The target was the large ribosomal subunit protein bL21 of Corynebacterium aurimucosum, or possibly one domain of it. The binding site lay mainly on its strands and adjoining loops, and the binder was a 77-residue miniprotein. Every structure and outcome described here was computed rather than measured.

Target sequence: MYAIVKTGGKQYKVAEGDLVKVEKIEGEPGSSVALTPVLLVDGATVKSKAADLEKVSVSAEIVEQGKGPKIDILKYKNKTGYKRRLGHRQPVTTLKITGIK

Starting binder sequence: GPFFEIKKEPSKEKQELLRKRLRNMAEMHDVIIKYKFDGNIRVEVEGAPSEEDAYEVLDLAMILVAFELDIPYEPDQ

Predicted complex (target, then binder):
């Protein structure tokens, strides 16, 4: 069984016990958060209507506040103006999915 | 009606699972979902009360297929 959750404008596939890196959510490690389900998938069964999903609870615990992968800065000589930022990393929150009910 | 196509051939086991899930979604939303697994995945929604409702169901179907098959999902077209 897994759920698709939406947070920070992005969607993530989560199952109980997973560690998932998402866009930053405010809170300290050890805090509990609820995630908004878009779909619940259990074998052949799908819940996708909003009314049914309101009964679904996706719970997670914040494990770590950190930074995502580095985004490189590209420099071009006399070519297209593409540039990448060296060393920039977006804030991310690592969650442990504690339950989908 | 509105449709999407993905160039992906899932295993026969995944195809059957997706068929069951798409049928379940069609019943839940009271629409017709047509699907074909033939080297491509094609999914089409018919019978929705409005075009907006049809696109909403199609988007849910795309999420369902993409995340099951670990295909990068981009919500904007």

Each candidate carried one substitution in the binder and was compared with the best design so far.

## Candidate 1: Y73->M

Y73, in a binder loop, rested against target Q11. With Y73->M, predicted binding got worse. Methionine made no lasting target contact, and binder F67 lost its backbone hydrogen bond to target K13, although binder D76 gained a salt bridge to target K6. The disturbance at F67 may have contributed, and tyrosine was kept.

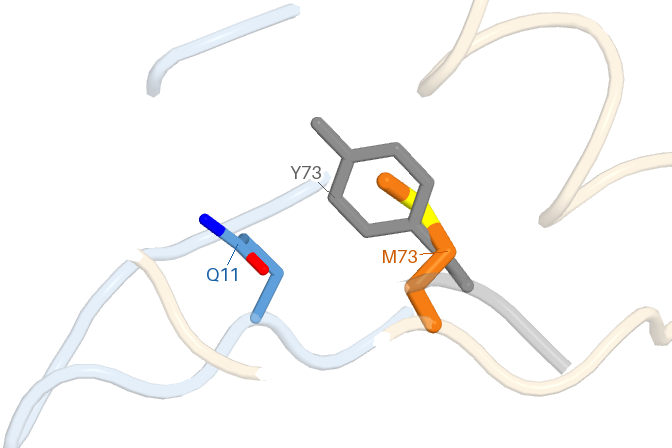
Y73->M beside target Q11, with the old side chain gray, the new one orange and target residues blue. Here and below, any dashes link polar atoms that lie close in one sampled model; the text counts only contacts that most of the models share.

## Candidate 2: R21->Q

In the first helix, R21 hydrogen-bonded to target Y2 and the G43 backbone, and lay against V41, A44 and V46. Of the starting design and the R21->Q variant, the better predicted binder was the variant, which was carried forward. Glutamine gave up Y2 and V41 but kept the other contacts. A shorter, neutral hydrogen-bond donor may have fitted this largely nonpolar patch more comfortably.

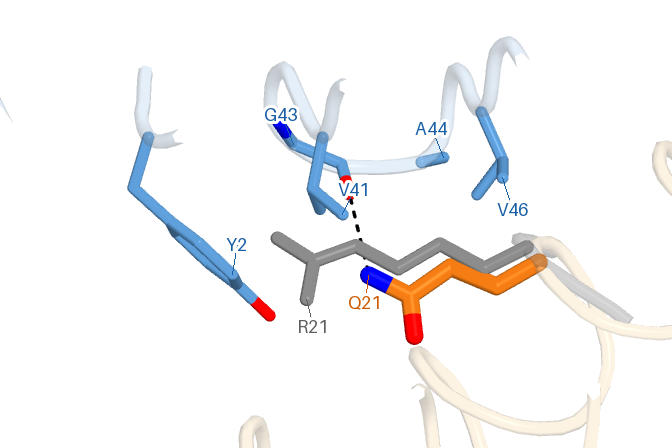
R21->Q with target Y2, V41, G43, A44 and V46.

## Candidate 3: H29->S

H29, also in the first helix, hydrogen-bonded to target S48 and packed against S48 and K49. The prediction marked H29->S as probably a worse binder. Serine only grazed those residues, and binder M28 lost its contacts with target K47 to K49. Serine was presumably too short to replace the ring's packing and hydrogen bond, so histidine stayed.

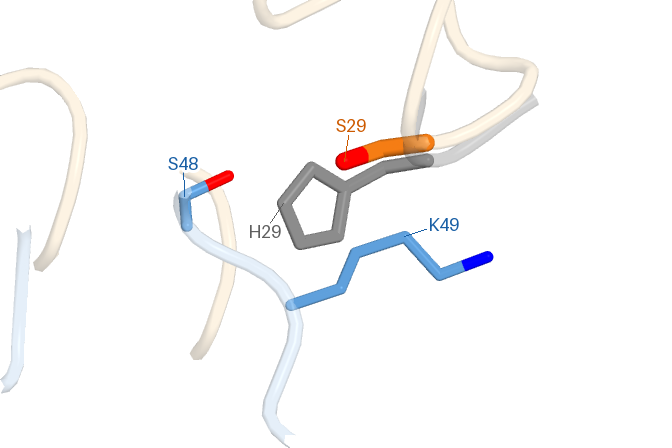
H29->S with target S48 and K49.

## Candidate 4: I63->E

I63, in the second helix, sat against target I4 and L39. On this prediction, I63->E would make binding far weaker. The variant could not be placed on the target with confidence and was discarded. Burying a carboxylate against two aliphatic side chains, without a compensating charge, was the likely cost.

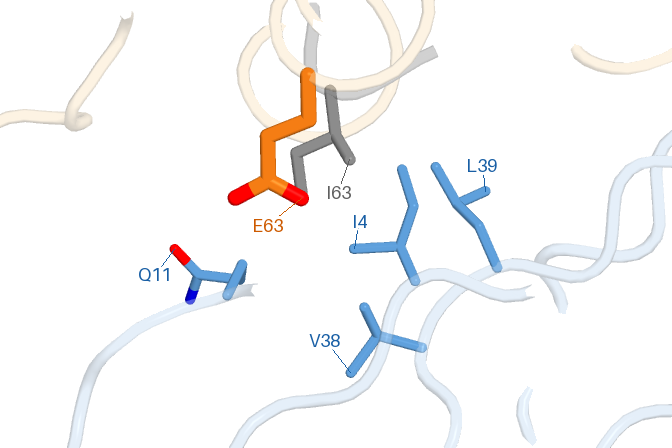
I63->E with target I4, Q11, V38 and L39.

## Candidate 5: M25->Q

M25, in the first helix, made only glancing contact with target L39, V46 and S48. Computed against the best design so far, M25->Q was strongly negative for binding and was dropped. No reliable binding arrangement emerged. Such light contacts did not explain the loss, though methionine may have supported the hydrophobic packing of the binder's helices.

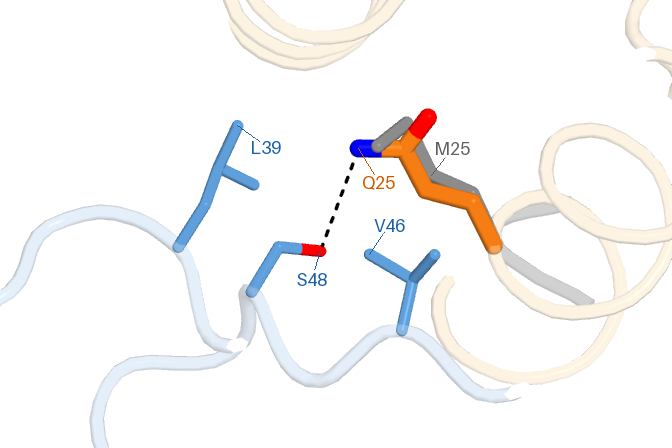
M25->Q with target L39, V46 and S48.

## Candidate 6: L60->W

L60, in the second helix, touched target L39. In the case of L60->W, predicted binding suffered severely, and leucine was retained. The model found no convincing way to dock the variant. Since both side chains are hydrophobic, the bulk of the indole ring was the more plausible problem.

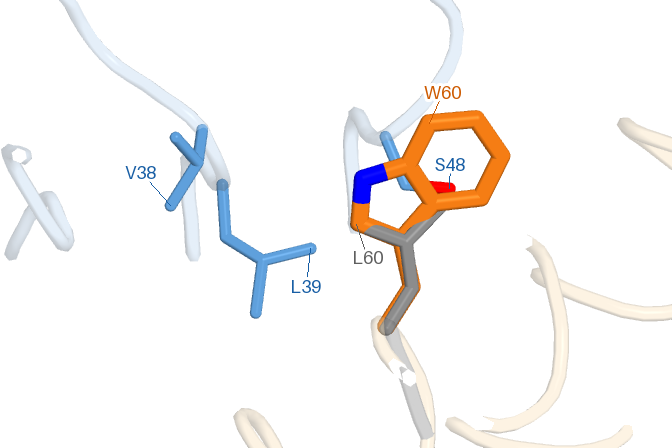
L60->W, laid onto the earlier design's pose, with target V38, L39 and S48.

## Candidate 7: Q21->H

Binder Q21 hydrogen-bonded to the backbone of target G43 and lay against A44 and V46. When it came to Q21->H, predicted binding got worse, so glutamine remained. Histidine reproduced all of these contacts, but binder L17 lost touch with target A44. The rigid ring may have altered how the helix met that loop.

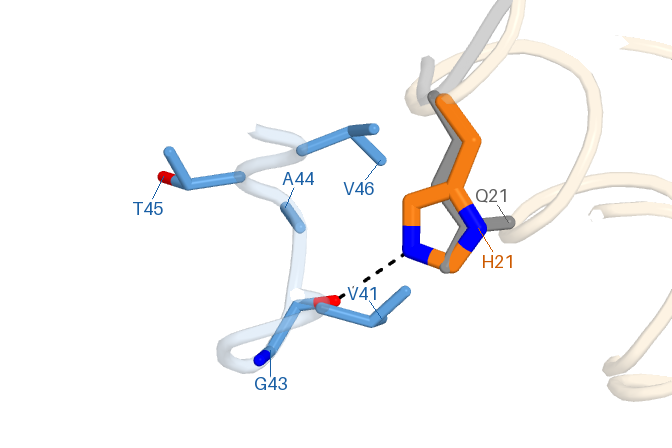
Q21->H with target V41 and G43 to V46.

## Candidate 8: M28->S

M28, in the first helix, lay along target K47, S48 and K49. Between the best design so far and the M28->S variant, the prediction favored the variant, which took its place. Serine touched only K49, so added contact could not explain the gain. A small polar group perhaps suited this lysine-rich stretch better than a long nonpolar one.

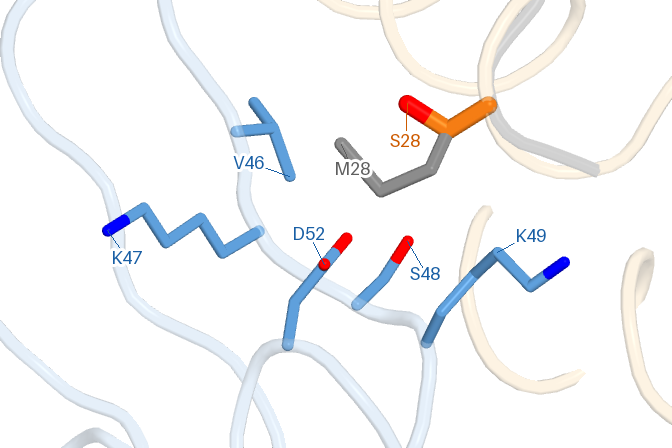
M28->S with target V46 to K49 and D52.

## Candidate 9: F67->Q

F67, in the second helix, covered target I4, Q11, Y12 and K13, and its backbone hydrogen-bonded to K13. F67->Q was predicted to be a worse binder and was not kept. Glutamine preserved the hydrogen bond and the contacts with I4 and K13, and reached Y2, but left Q11 and Y12. Binder S28 also lost target K49. The broad aromatic face probably covered this strand surface better than an amide.

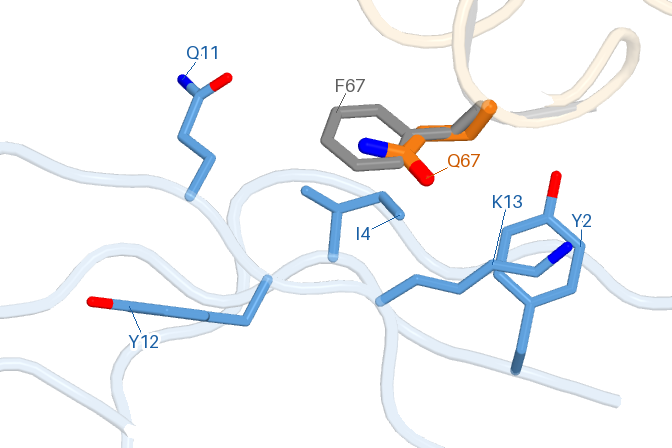
F67->Q with target Y2, I4 and Q11 to K13.

## Candidate 10: N24->F

N24, in the first helix, hydrogen-bonded to the backbone of target V46. According to the model, N24->F would leave binding about the same, and asparagine stayed. Phenylalanine packed against target T45 and V46 instead. Elsewhere, binder L64 and E68 gained contact with target V41 and Y2, respectively, while binder D70 lost a salt bridge to target K13. New packing may have offset the lost polar interactions.

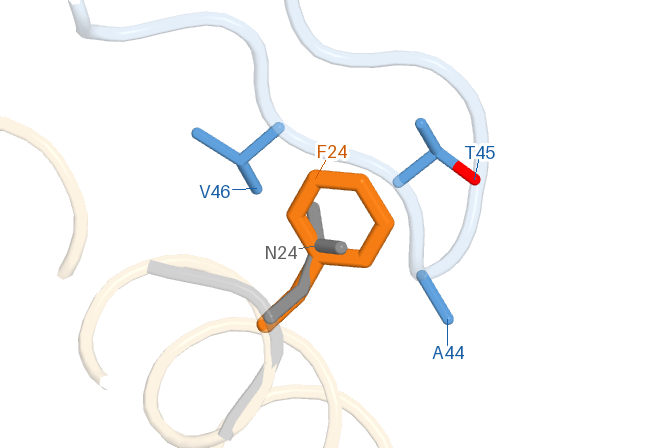
N24->F with target A44, T45 and V46.

## Candidate 11: Y73->E

The binder's loop residue Y73 still leaned on target Q11. The computed outcome of Y73->E, relative to the best design so far, was essentially flat for binding, and tyrosine was retained. Glutamate held no stable target contact, while binder I63 picked up Q11. Methionine had also lost the Q11 contact yet fared worse, so that loss alone could not account for the earlier result.

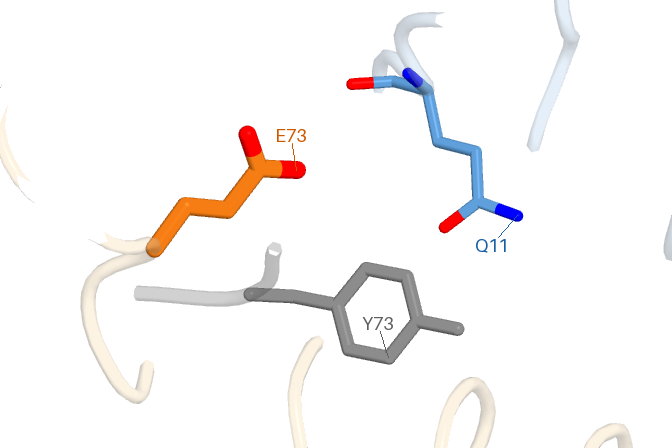
Y73->E with target Q11.

## Candidate 12: Q21->R

Q21, which engaged the target's G43 backbone, A44 and V46, was returned to arginine, now alongside binder S28. With Q21->R, predicted binding suffered, and the reversal was rejected. Arginine kept these contacts and added V41, but binder L17 lost target A44 and binder D70 lost its salt bridge to target K13. The longer side chain may have shifted the binder at the expense of other contacts.

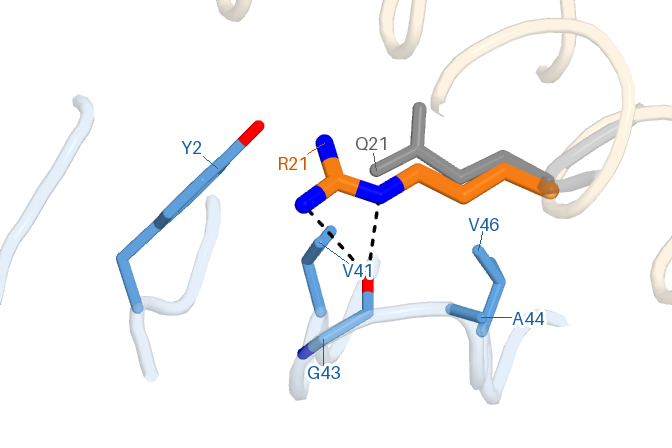
Q21->R with target Y2, V41, G43, A44 and V46.

## Candidate 13: Q21->M

Methionine, similar in size but nonpolar, next replaced the glutamine that met target G43, A44 and V46. As for Q21->M, modelled binding got worse, and glutamine was kept. Methionine still lay against A44 and V46 but could not donate the hydrogen bond to G43. That bond probably mattered, although histidine and arginine had shown that it was not sufficient.

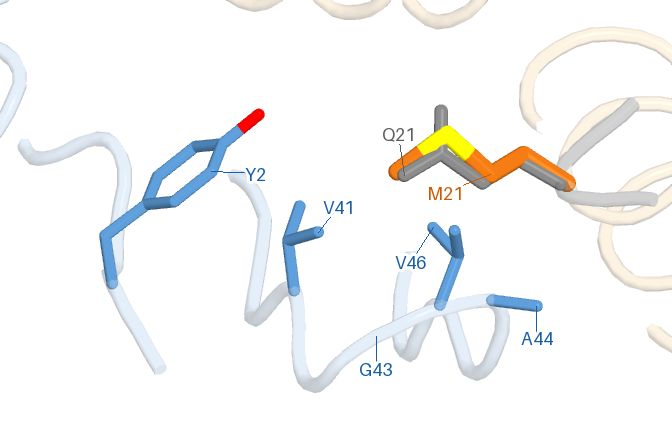
Q21->M with target Y2, V41, G43, A44 and V46.

## Candidate 14: Q21->F

The same glutamine, bonded to target G43 and touching A44 and V46, was exchanged for phenylalanine. Of the best design so far and the Q21->F variant, the former was by far the better predicted binder and was retained. The ring contacted target V41, A44 and V46 without the hydrogen bond, and binder L17 and K20 both lost A44. Phenylalanine appeared to combine the drawbacks of a rigid ring and a missing donor.

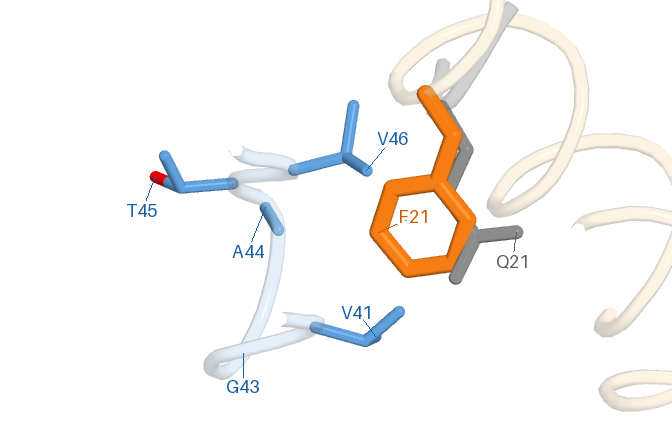
Q21->F with target V41 and G43 to V46.

## Candidate 15: M62->R

M62, in the second helix, had no persistent contact with the target. The prediction identified M62->R as probably a better binder, and it became the best design so far. Arginine made no lasting target contact either, so the interface offered no explanation. An indirect effect on the binder's fold or surface charge was possible.

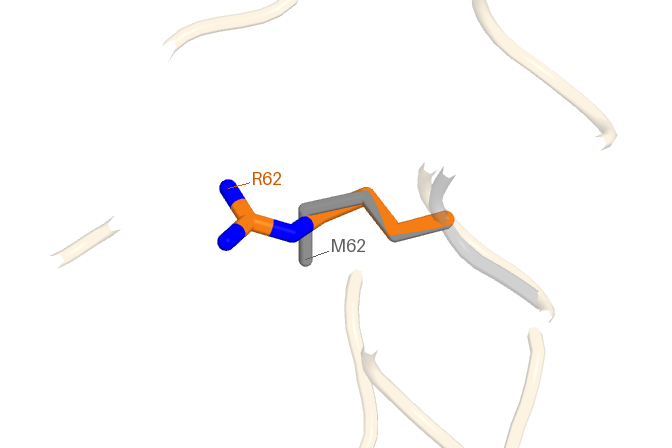
M62->R, with no target residue close enough to be drawn.

## Candidate 16: E52->A

Binder E52, in the second helix, likewise made no steady contact with the target. On this prediction, E52->A would make little difference to binding, and it was not adopted. Alanine also stayed clear of the target, suggesting that this charge contributed little to recognition.

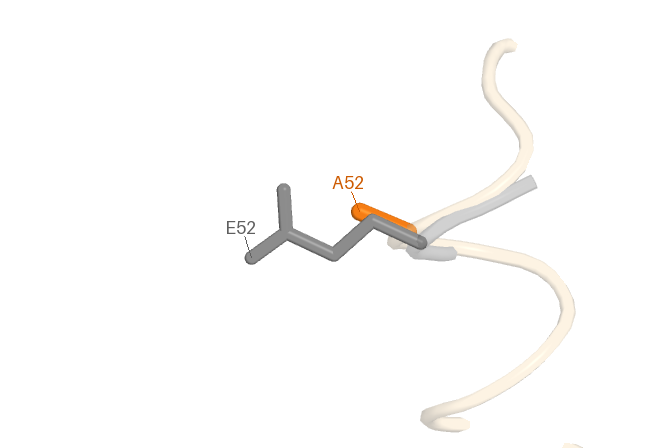
E52->A, with no target residue near enough to show.

## Candidate 17: I32->T

I32, in the binder's second strand, formed no stable target contact. Compared with the best design so far, I32->T was roughly neutral for computed binding, and isoleucine stayed. Threonine did not engage the target either, and its similar branched shape may have let the strand accommodate it.

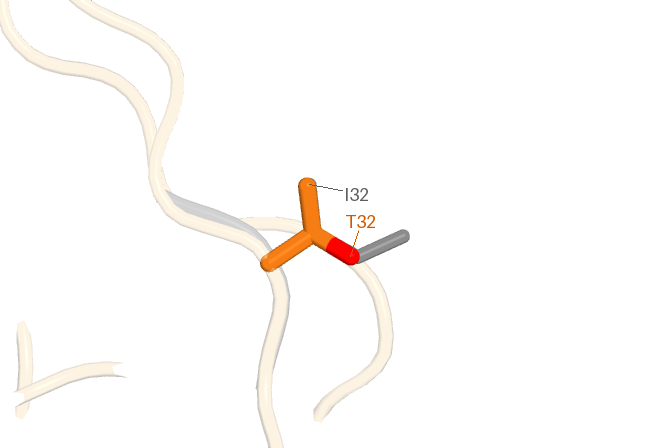
I32->T, with no target residue within drawing range.

## The resulting design

The best design overall was candidate 15, which carried R21->Q/M28->S/M62->R. It was predicted to bind far better than the starting design, with a confidently modelled interface.

Final binder sequence: GPFFEIKKEPSKEKQELLRKQLRNMAESHDVIIKYKFDGNIRVEVEGAPSEEDAYEVLDLARILVAFELDIPYEPDQ

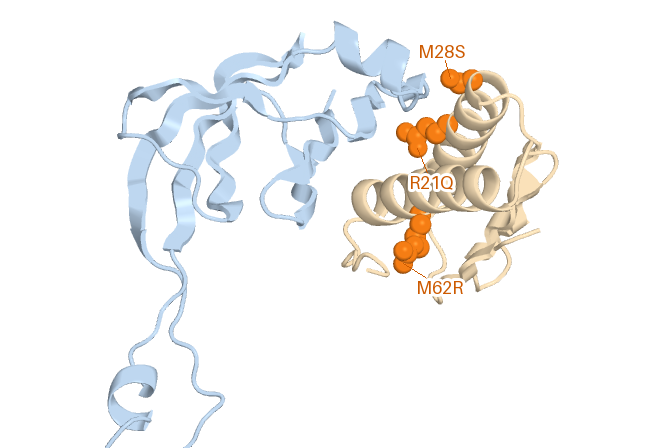
The whole final complex, with the target pale blue, the binder pale orange and the side chains that differ from the start as orange spheres.

The predictions favored a hydrophobic center, with binder I63 against target I4 and L39, L60 beside L39, and aromatic F67 across I4 and Q11 to K13. A charge at 63, a bulky ring at 60, and glutamine at 25 or 67 were all disfavored. Binder L64 on target V46, E68 bonded to Y2 and D70 paired with K13 completed this surface, although they were never substituted.

Along the target's G43 to K49 stretch, the predictions favored well-sized polar side chains. Position 21 preferred glutamine, a flexible, neutral donor to the G43 backbone, over longer, ring-bearing or nonpolar alternatives. Position 29 preferred histidine to serine against target S48 and K49, whereas position 28 did better with serine than methionine. Position 24 accepted either hydrogen bonding or aromatic packing, and arginine was favored at 62 without any steady target contact. Overall, the predictions favored preserving the hydrophobic center and fitting hydrogen-bond donors closely around it, while avoiding buried charge and excess bulk.